Scientist: The target is a phosphoesterase: MKVLIISDNHGDKTILDEIKEKYQDQVDGMIHCGDSELNDTDGIWETYQPVEGNCDYYGDYPTERIVEIGDASFLVVHGHRHRVKQDLSYLAEAAQQKGLQFAFYGHTHIPKVDQIGDVYVINPGSIAQPRYPYSVGTYAVLEWTDTERRITYYDRDHQAYDELSQEL

The starting minibinder is: SQELKEKIKRIRKKTKEKYGNLKVDENFEKNYKKALKEFREAVKELREKGLEMDEEDVEDNLESLLSQEAAQKVVELKKKQ

The predicted pose of the binder on its target:
Amino acid sequence: MKVLIISDNHGDKTILDEIKEKYQDQVDGMIHCGDSELNDTDGIWETYQPVEGNCDYYGDYPTERIVEIGDASFLVVHGHRHRVKQDLSYLAEAAQQKGLQFAFYGHTHIPKVDQIGDVYVINPGSIAQPRYPYSVGTYAVLEWTDTERRITYYDRDHQAYDELSQEL
Amino acid sequence: SQELKEKIKRIRKKTKEKYGNLKVDENFEKNYKKALKEFREAVKELREKGLEMDEEDVEDNLESLLSQEAAQKVVELKKKQ
């Protein structure tokens, strides 16, 4: 099973369309962690499952989602109401209280994988507006089988960004 | 509310037109602080009327309208505090 996670494109619809065309038949789900700045009626939302970010003013997006893909379930938030700039334990606790092992977030524009207790807390980074110490836009693909879980980060040219890619 | 969302859209558009091309030069910190003050004042009434936008959101919204180079410079300035 595979899920693609992307965030914080800040109005760059072109890259979302490009990644959709490349991946839509290769992954089992596509998740957007907010700050799309697109209309909530945009056709792209037939492909990506979005949440509301703190720069989203063009429609009504859900503030959170629980996304189910195969035998895995994921809490998805933007993070601007979960103190993700200060302490990821608030988001991890929210996922744990729901019985979930995964939480995806955006907001910080910093690609990151953290394990807090039994919860993996994952930011795909910003595809459009990367922040120090990173200089390239990113997205991520989480792949899992019965025995393995692996996250791979990619840049806008769809090349693996091995620095952040890892087994979970 | 939908009316507040339409008003913030207009303010963001005007702000991008005026400040979206701020140069990262020796005057950047002064010019950024001016842009932030102006944006904060522009959204003040909407925040008082219930637009959910705290001070961090005000800063994030302005930063999202700048060039990548300028936005990264703002992050550097914030770390000095």

Colleague: All the structures and substitution effects here are computed predictions, not measurements.

Scientist: Is binding impaired by N61F?

Colleague: Yes, it is predicted to be severely impaired, so the starting design remains the current lead. Binder Asn61, in helix 3, hydrogen-bonds to target Tyr57 and the backbone of target Asn54, while resting against the target's Cys55 and Tyr57. Phenylalanine cannot make those bonds and may be too bulky. No reliable bound arrangement emerges with it.

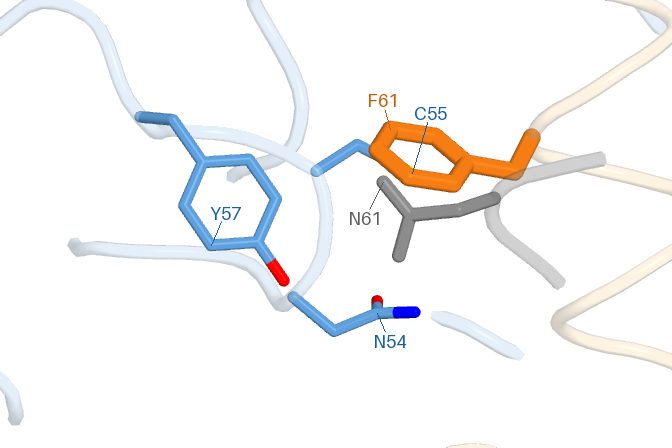
N61F, with the old side chain in gray, the new one in orange, and target Asn54, Cys55 and Tyr57 in blue. Dashes in these pictures mark polar contacts in a single prediction; the text counts only contacts that most of the models share.

Scientist: Tighter or looser binding after E52W?

Colleague: Much looser, by prediction. Glu52, in a binder loop, forms a salt bridge with target Arg81. Tryptophan replaces the negative charge with a large neutral ring, which may be why the binder's placement becomes uncertain.

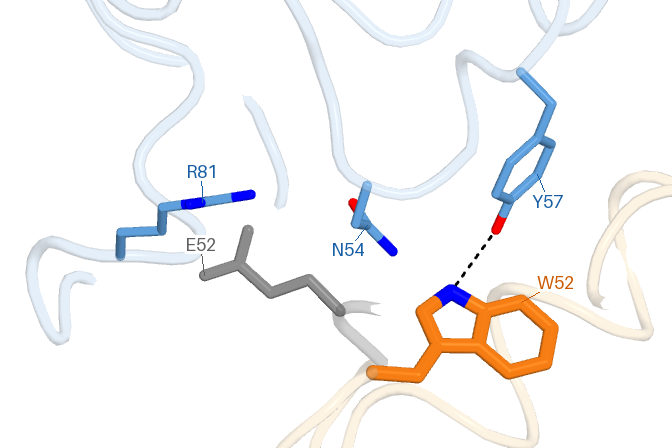
E52W beside target Asn54, Tyr57 and Arg81.

Scientist: With D57Y, would the binder hold the target more firmly?

Colleague: No, the expected hold is far weaker. Binder Asp57, in helix 3, hydrogen-bonds to target Asn54. Tyrosine is probably too long to reproduce that close polar contact, and the variant finds no convincing position on the target.

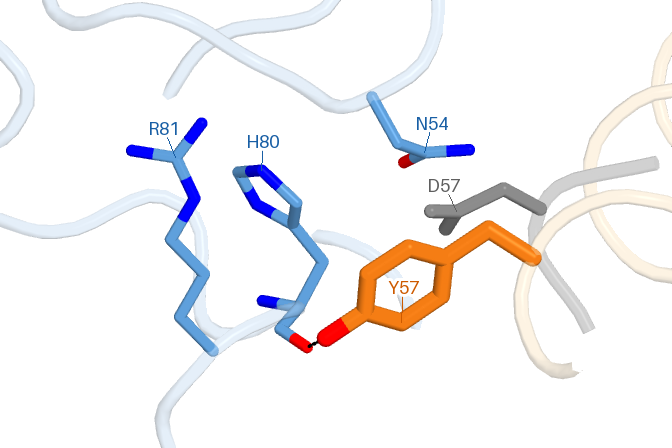
D57Y near target Asn54, His80 and Arg81.

Scientist: Does N61V tend to improve or spoil binding?

Colleague: It spoils predicted binding badly, leaving no trustworthy complex. Valine is close to asparagine in size, but its side chain cannot hydrogen-bond to target Asn54 or Tyr57. Since small and large nonpolar replacements both fare poorly, binder position 61 seems to need its polar amide.

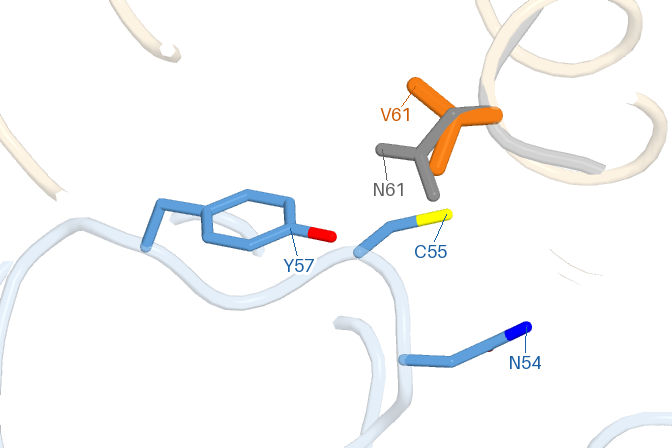
N61V laid onto the earlier design's pose, with target Asn54, Cys55 and Tyr57.

Scientist: Could S64N weaken the interaction?

Colleague: Unlikely; it is predicted to stay similar, and the current lead is unchanged. Binder Ser64, in helix 3, lies against target His10 and hydrogen-bonds through its own backbone to target Gln129. Asparagine keeps both contacts and adds a hydrogen bond to target Arg131, perhaps gaining only as much as it gives up with water.

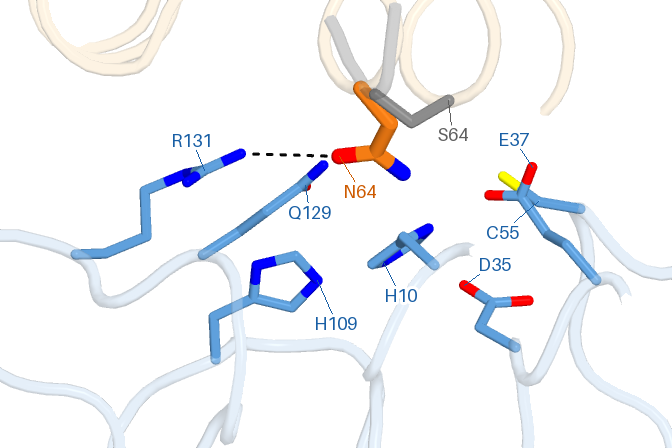
S64N among target His10, Gln129 and Arg131.

Scientist: Is binding impaired by S64V?

Colleague: Not at all; predicted binding is greatly enhanced, and this becomes the current lead. Valine keeps the contact with target His10 and the backbone bond to target Gln129, while binder Glu63 gains a salt bridge with target Arg131. A branched nonpolar side chain may fit the histidine ring better than a hydroxyl does, and the new bridge may contribute.

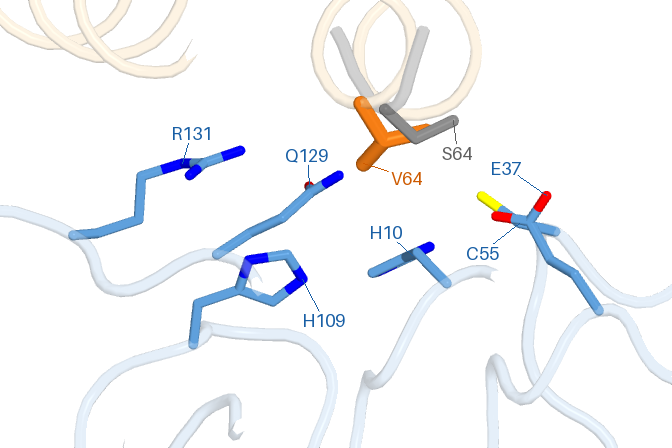
S64V with target His10, Gln129 and Arg131.

Scientist: Tighter or looser after adding A71Y?

Colleague: Far looser in the prediction. Binder Ala71, in helix 4, only grazes target Arg131, whereas tyrosine hydrogen-bonds to target His109 and leans on target Gln129. Binder Gln72 gains a bond to the backbone of target Pro130, and binder Val75 meets Arg131. However, binder Gln68 loses its contact with Gln129 and its hydrogen bond to Arg131, so the ring may disrupt a better arrangement than it creates.

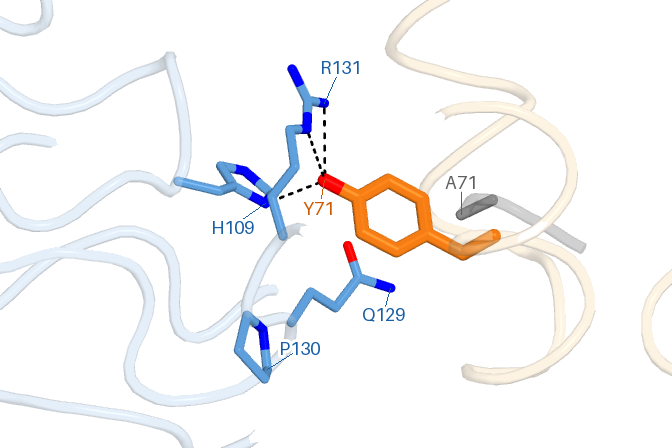
A71Y beside target His109, Gln129, Pro130 and Arg131.

Scientist: Would V64A give a firmer hold?

Colleague: No, a weaker one is expected, so binder Val64 stays. Alanine preserves the backbone bond to target Gln129 but no longer reaches target His10. That supports the idea that contact with the histidine matters.

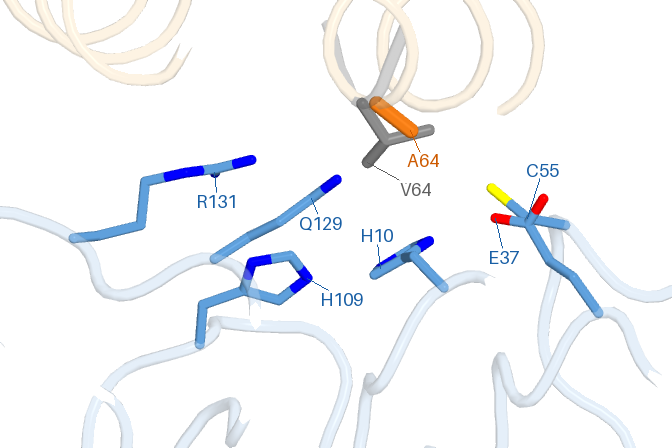
V64A near target His10 and Gln129.

Scientist: Tell me whether R12W tends to improve or spoil binding.

Colleague: It is predicted to spoil it severely. In the current lead, Arg12 of helix 1 forms a salt bridge with target Glu37. Tryptophan offers neither the positive charge nor the flexible reach, a plausible reason why no dependable binding mode appears.

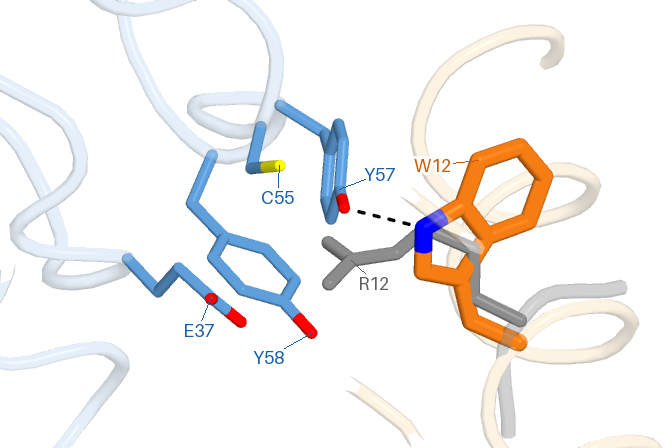
R12W with target Glu37, Cys55, Tyr57 and Tyr58.

Scientist: Could Q68S weaken the interaction?

Colleague: Yes, it is expected to weaken it. Binder Gln68, in helix 4, sits against target Gln129 and hydrogen-bonds to the target's Pro130 backbone and Arg131. Serine is also polar but apparently too short, making no lasting contact with the target.

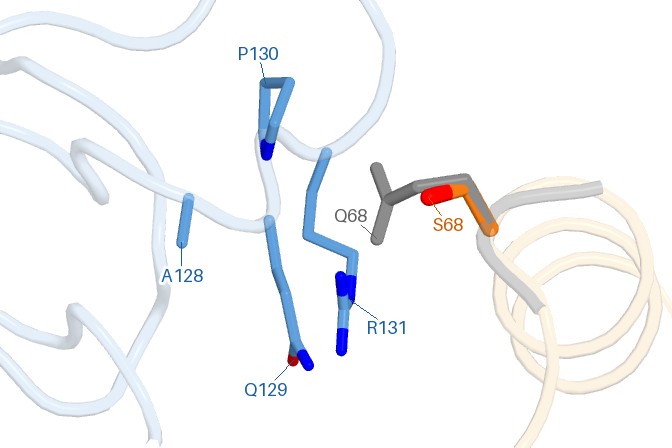
Q68S alongside target Ala128, Gln129, Pro130 and Arg131.

Scientist: Is binding impaired by D60Y?

Colleague: Yes, modelled binding is impaired. Binder Asp60, in helix 3, hydrogen-bonds to target Asn54 and forms a salt bridge with target Lys85. Tyrosine instead hydrogen-bonds to the target's Asp8, Asp35, His109 and His107 backbone, and nestles against its His10, Asn54, Cys55 and His107. Losing the salt bridge and stripping water from that polar pocket may cost more than the new contacts return.

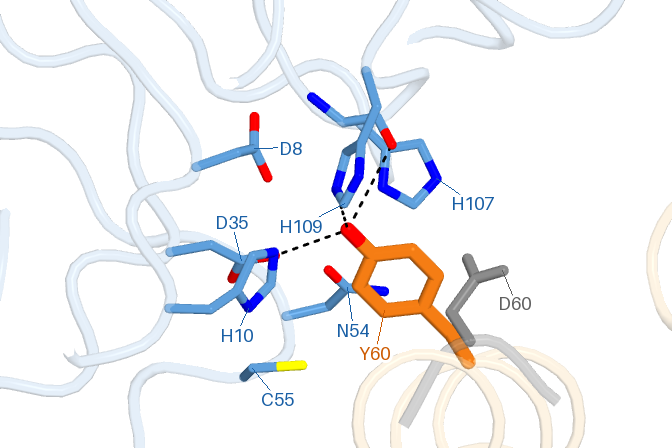
D60Y among target Asp8, His10, Asp35, Asn54, Cys55, His107 and His109.

Scientist: Tighter or looser binding after Q72E?

Colleague: Neither, really, by prediction, so the current lead keeps Gln72. This helix 4 residue rests on target Tyr132 and hydrogen-bonds to its backbone. Glutamate retains the bond but loses the packing, which suggests that the packing contributes little.

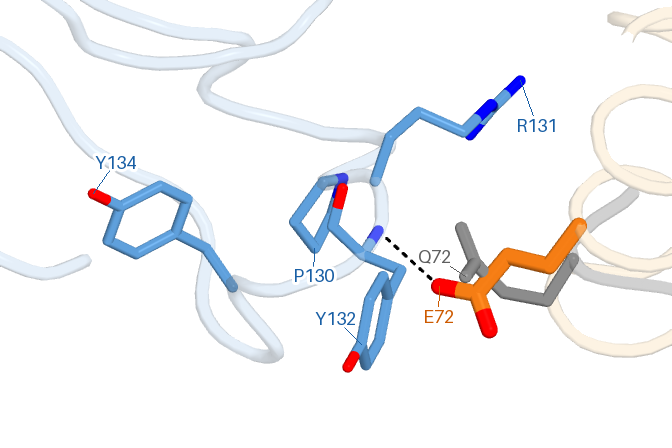
Q72E near target Pro130, Arg131, Tyr132 and Tyr134.

Scientist: With K9R, would the binder hold on more firmly?

Colleague: Yes, a firmer hold is predicted, and K9R joins S64V in the current lead. Binder Lys9, in helix 1, lies against target Tyr58. Arginine keeps that contact, also meets target Tyr57 and hydrogen-bonds to its backbone. The charge is unchanged, so the gain probably comes from the flat guanidinium group, which suits aromatic neighbours and offers more hydrogen-bond donors.

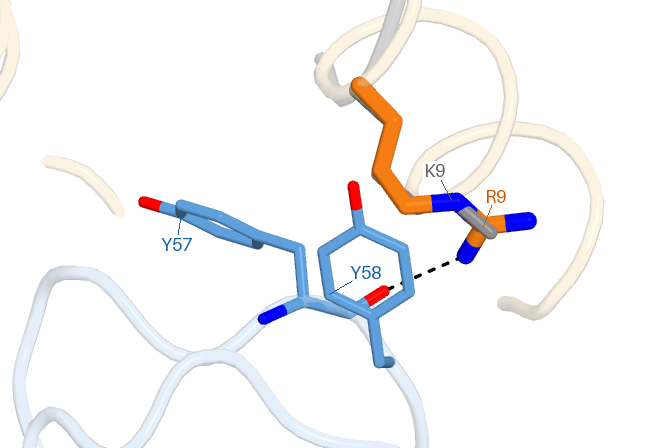
K9R beside target Tyr57 and Tyr58.

Scientist: Does V64F tend to improve or spoil binding?

Colleague: It greatly spoils computed binding. Phenylalanine keeps valine's contacts with target His10 and Gln129 and extends to target Cys55 and His109, but binder Leu51 comes away from target Tyr57. The ring may be large enough to shift the binder. Together with the earlier rounds, this points to a modest nonpolar side chain here.

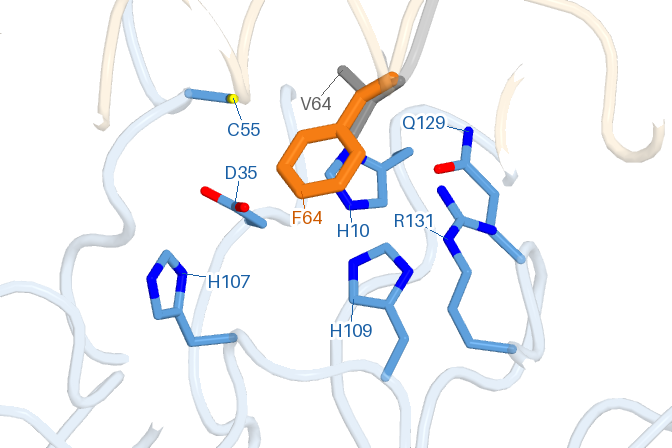
V64F among target His10, Cys55, His109 and Gln129.

Scientist: Could Q68P weaken the interaction?

Colleague: Yes, weakening is predicted. Like serine, proline loses the glutamine's contacts with target Gln129, Pro130 and Arg131, and it may also disturb helix 4. Binder Glu52 gains packing against target Arg81, while binder Leu51 loses touch with target Tyr57.

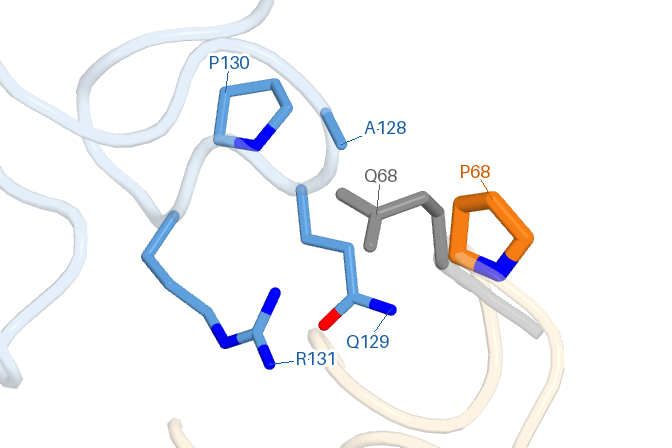
Q68P alongside target Ala128, Gln129, Pro130 and Arg131.

Scientist: Is binding impaired by D57N?

Colleague: No, predicted binding is preserved, though the current lead keeps Asp57. There, the aspartate hydrogen-bonds to target Asn54 and forms a salt bridge with target Arg81. Asparagine gives up the bridge but keeps the bond and settles against Asn54. Binder Asp54 also loses its bridge to Arg81, and binder Leu51 and Met53 leave target Tyr57. Size and hydrogen bonding therefore seem to matter more here than charge, and losing the Leu51 contact probably cannot alone explain the previous two rounds.

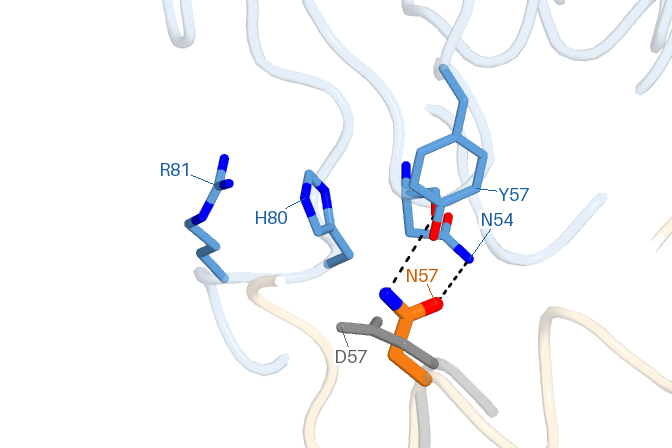
D57N near target Asn54, Tyr57, His80 and Arg81.

Scientist: Tighter or looser after D60P?

Colleague: Much looser is the prediction, with no credible docked structure. Proline removes the carboxylate that engages target Asn54 and Lys85, and it lacks the backbone amide hydrogen a helix relies on. Distortion of helix 3 may add to the loss of those contacts.

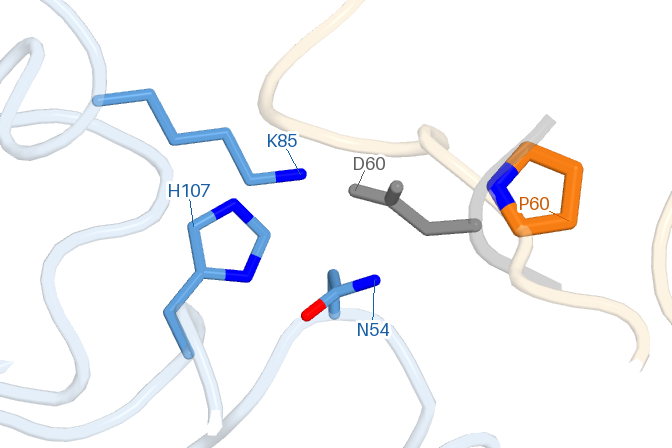
D60P with target Asn54, Lys85 and His107.

Scientist: Which design comes out best overall?

Colleague: K9R/S64V, which is predicted to bind far better than the starting design and has a confidently modelled interface: SQELKEKIRRIRKKTKEKYGNLKVDENFEKNYKKALKEFREAVKELREKGLEMDEEDVEDNLEVLLSQEAAQKVVELKKKQ

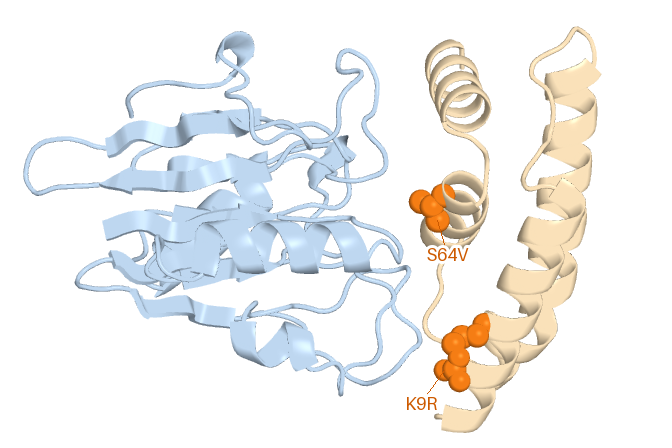
The whole final complex, with the target in pale blue, the binder in pale orange and the K9R/S64V side chains as orange spheres.

Scientist: What does this target want from a binder?

Colleague: The predictions favor long, positive side chains on helix 1: Arg9 against target Tyr57 and Tyr58, and Arg12 paired with target Glu37. In the binder's loop, they favor acidic Glu52 facing target Arg81.

On helix 3, they favor compact polar residues around target Asn54: aspartate or asparagine at binder position 57, Asn61, and Asp60, which also pairs with target Lys85. Binder position 64 does best with valine against target His10, where alanine seems too small, phenylalanine too large, and serine and asparagine too polar. On helix 4, Gln68 supplies the length and hydrogen bonding to engage the target loop from Gln129 to Arg131, while position 72 accepts glutamine or glutamate.

The predictions argue against proline in these helices, shortening binder Gln68, and removing the amide of binder Asn61. They also disfavor every bulky aromatic substitution tried, even those that add contacts with the target.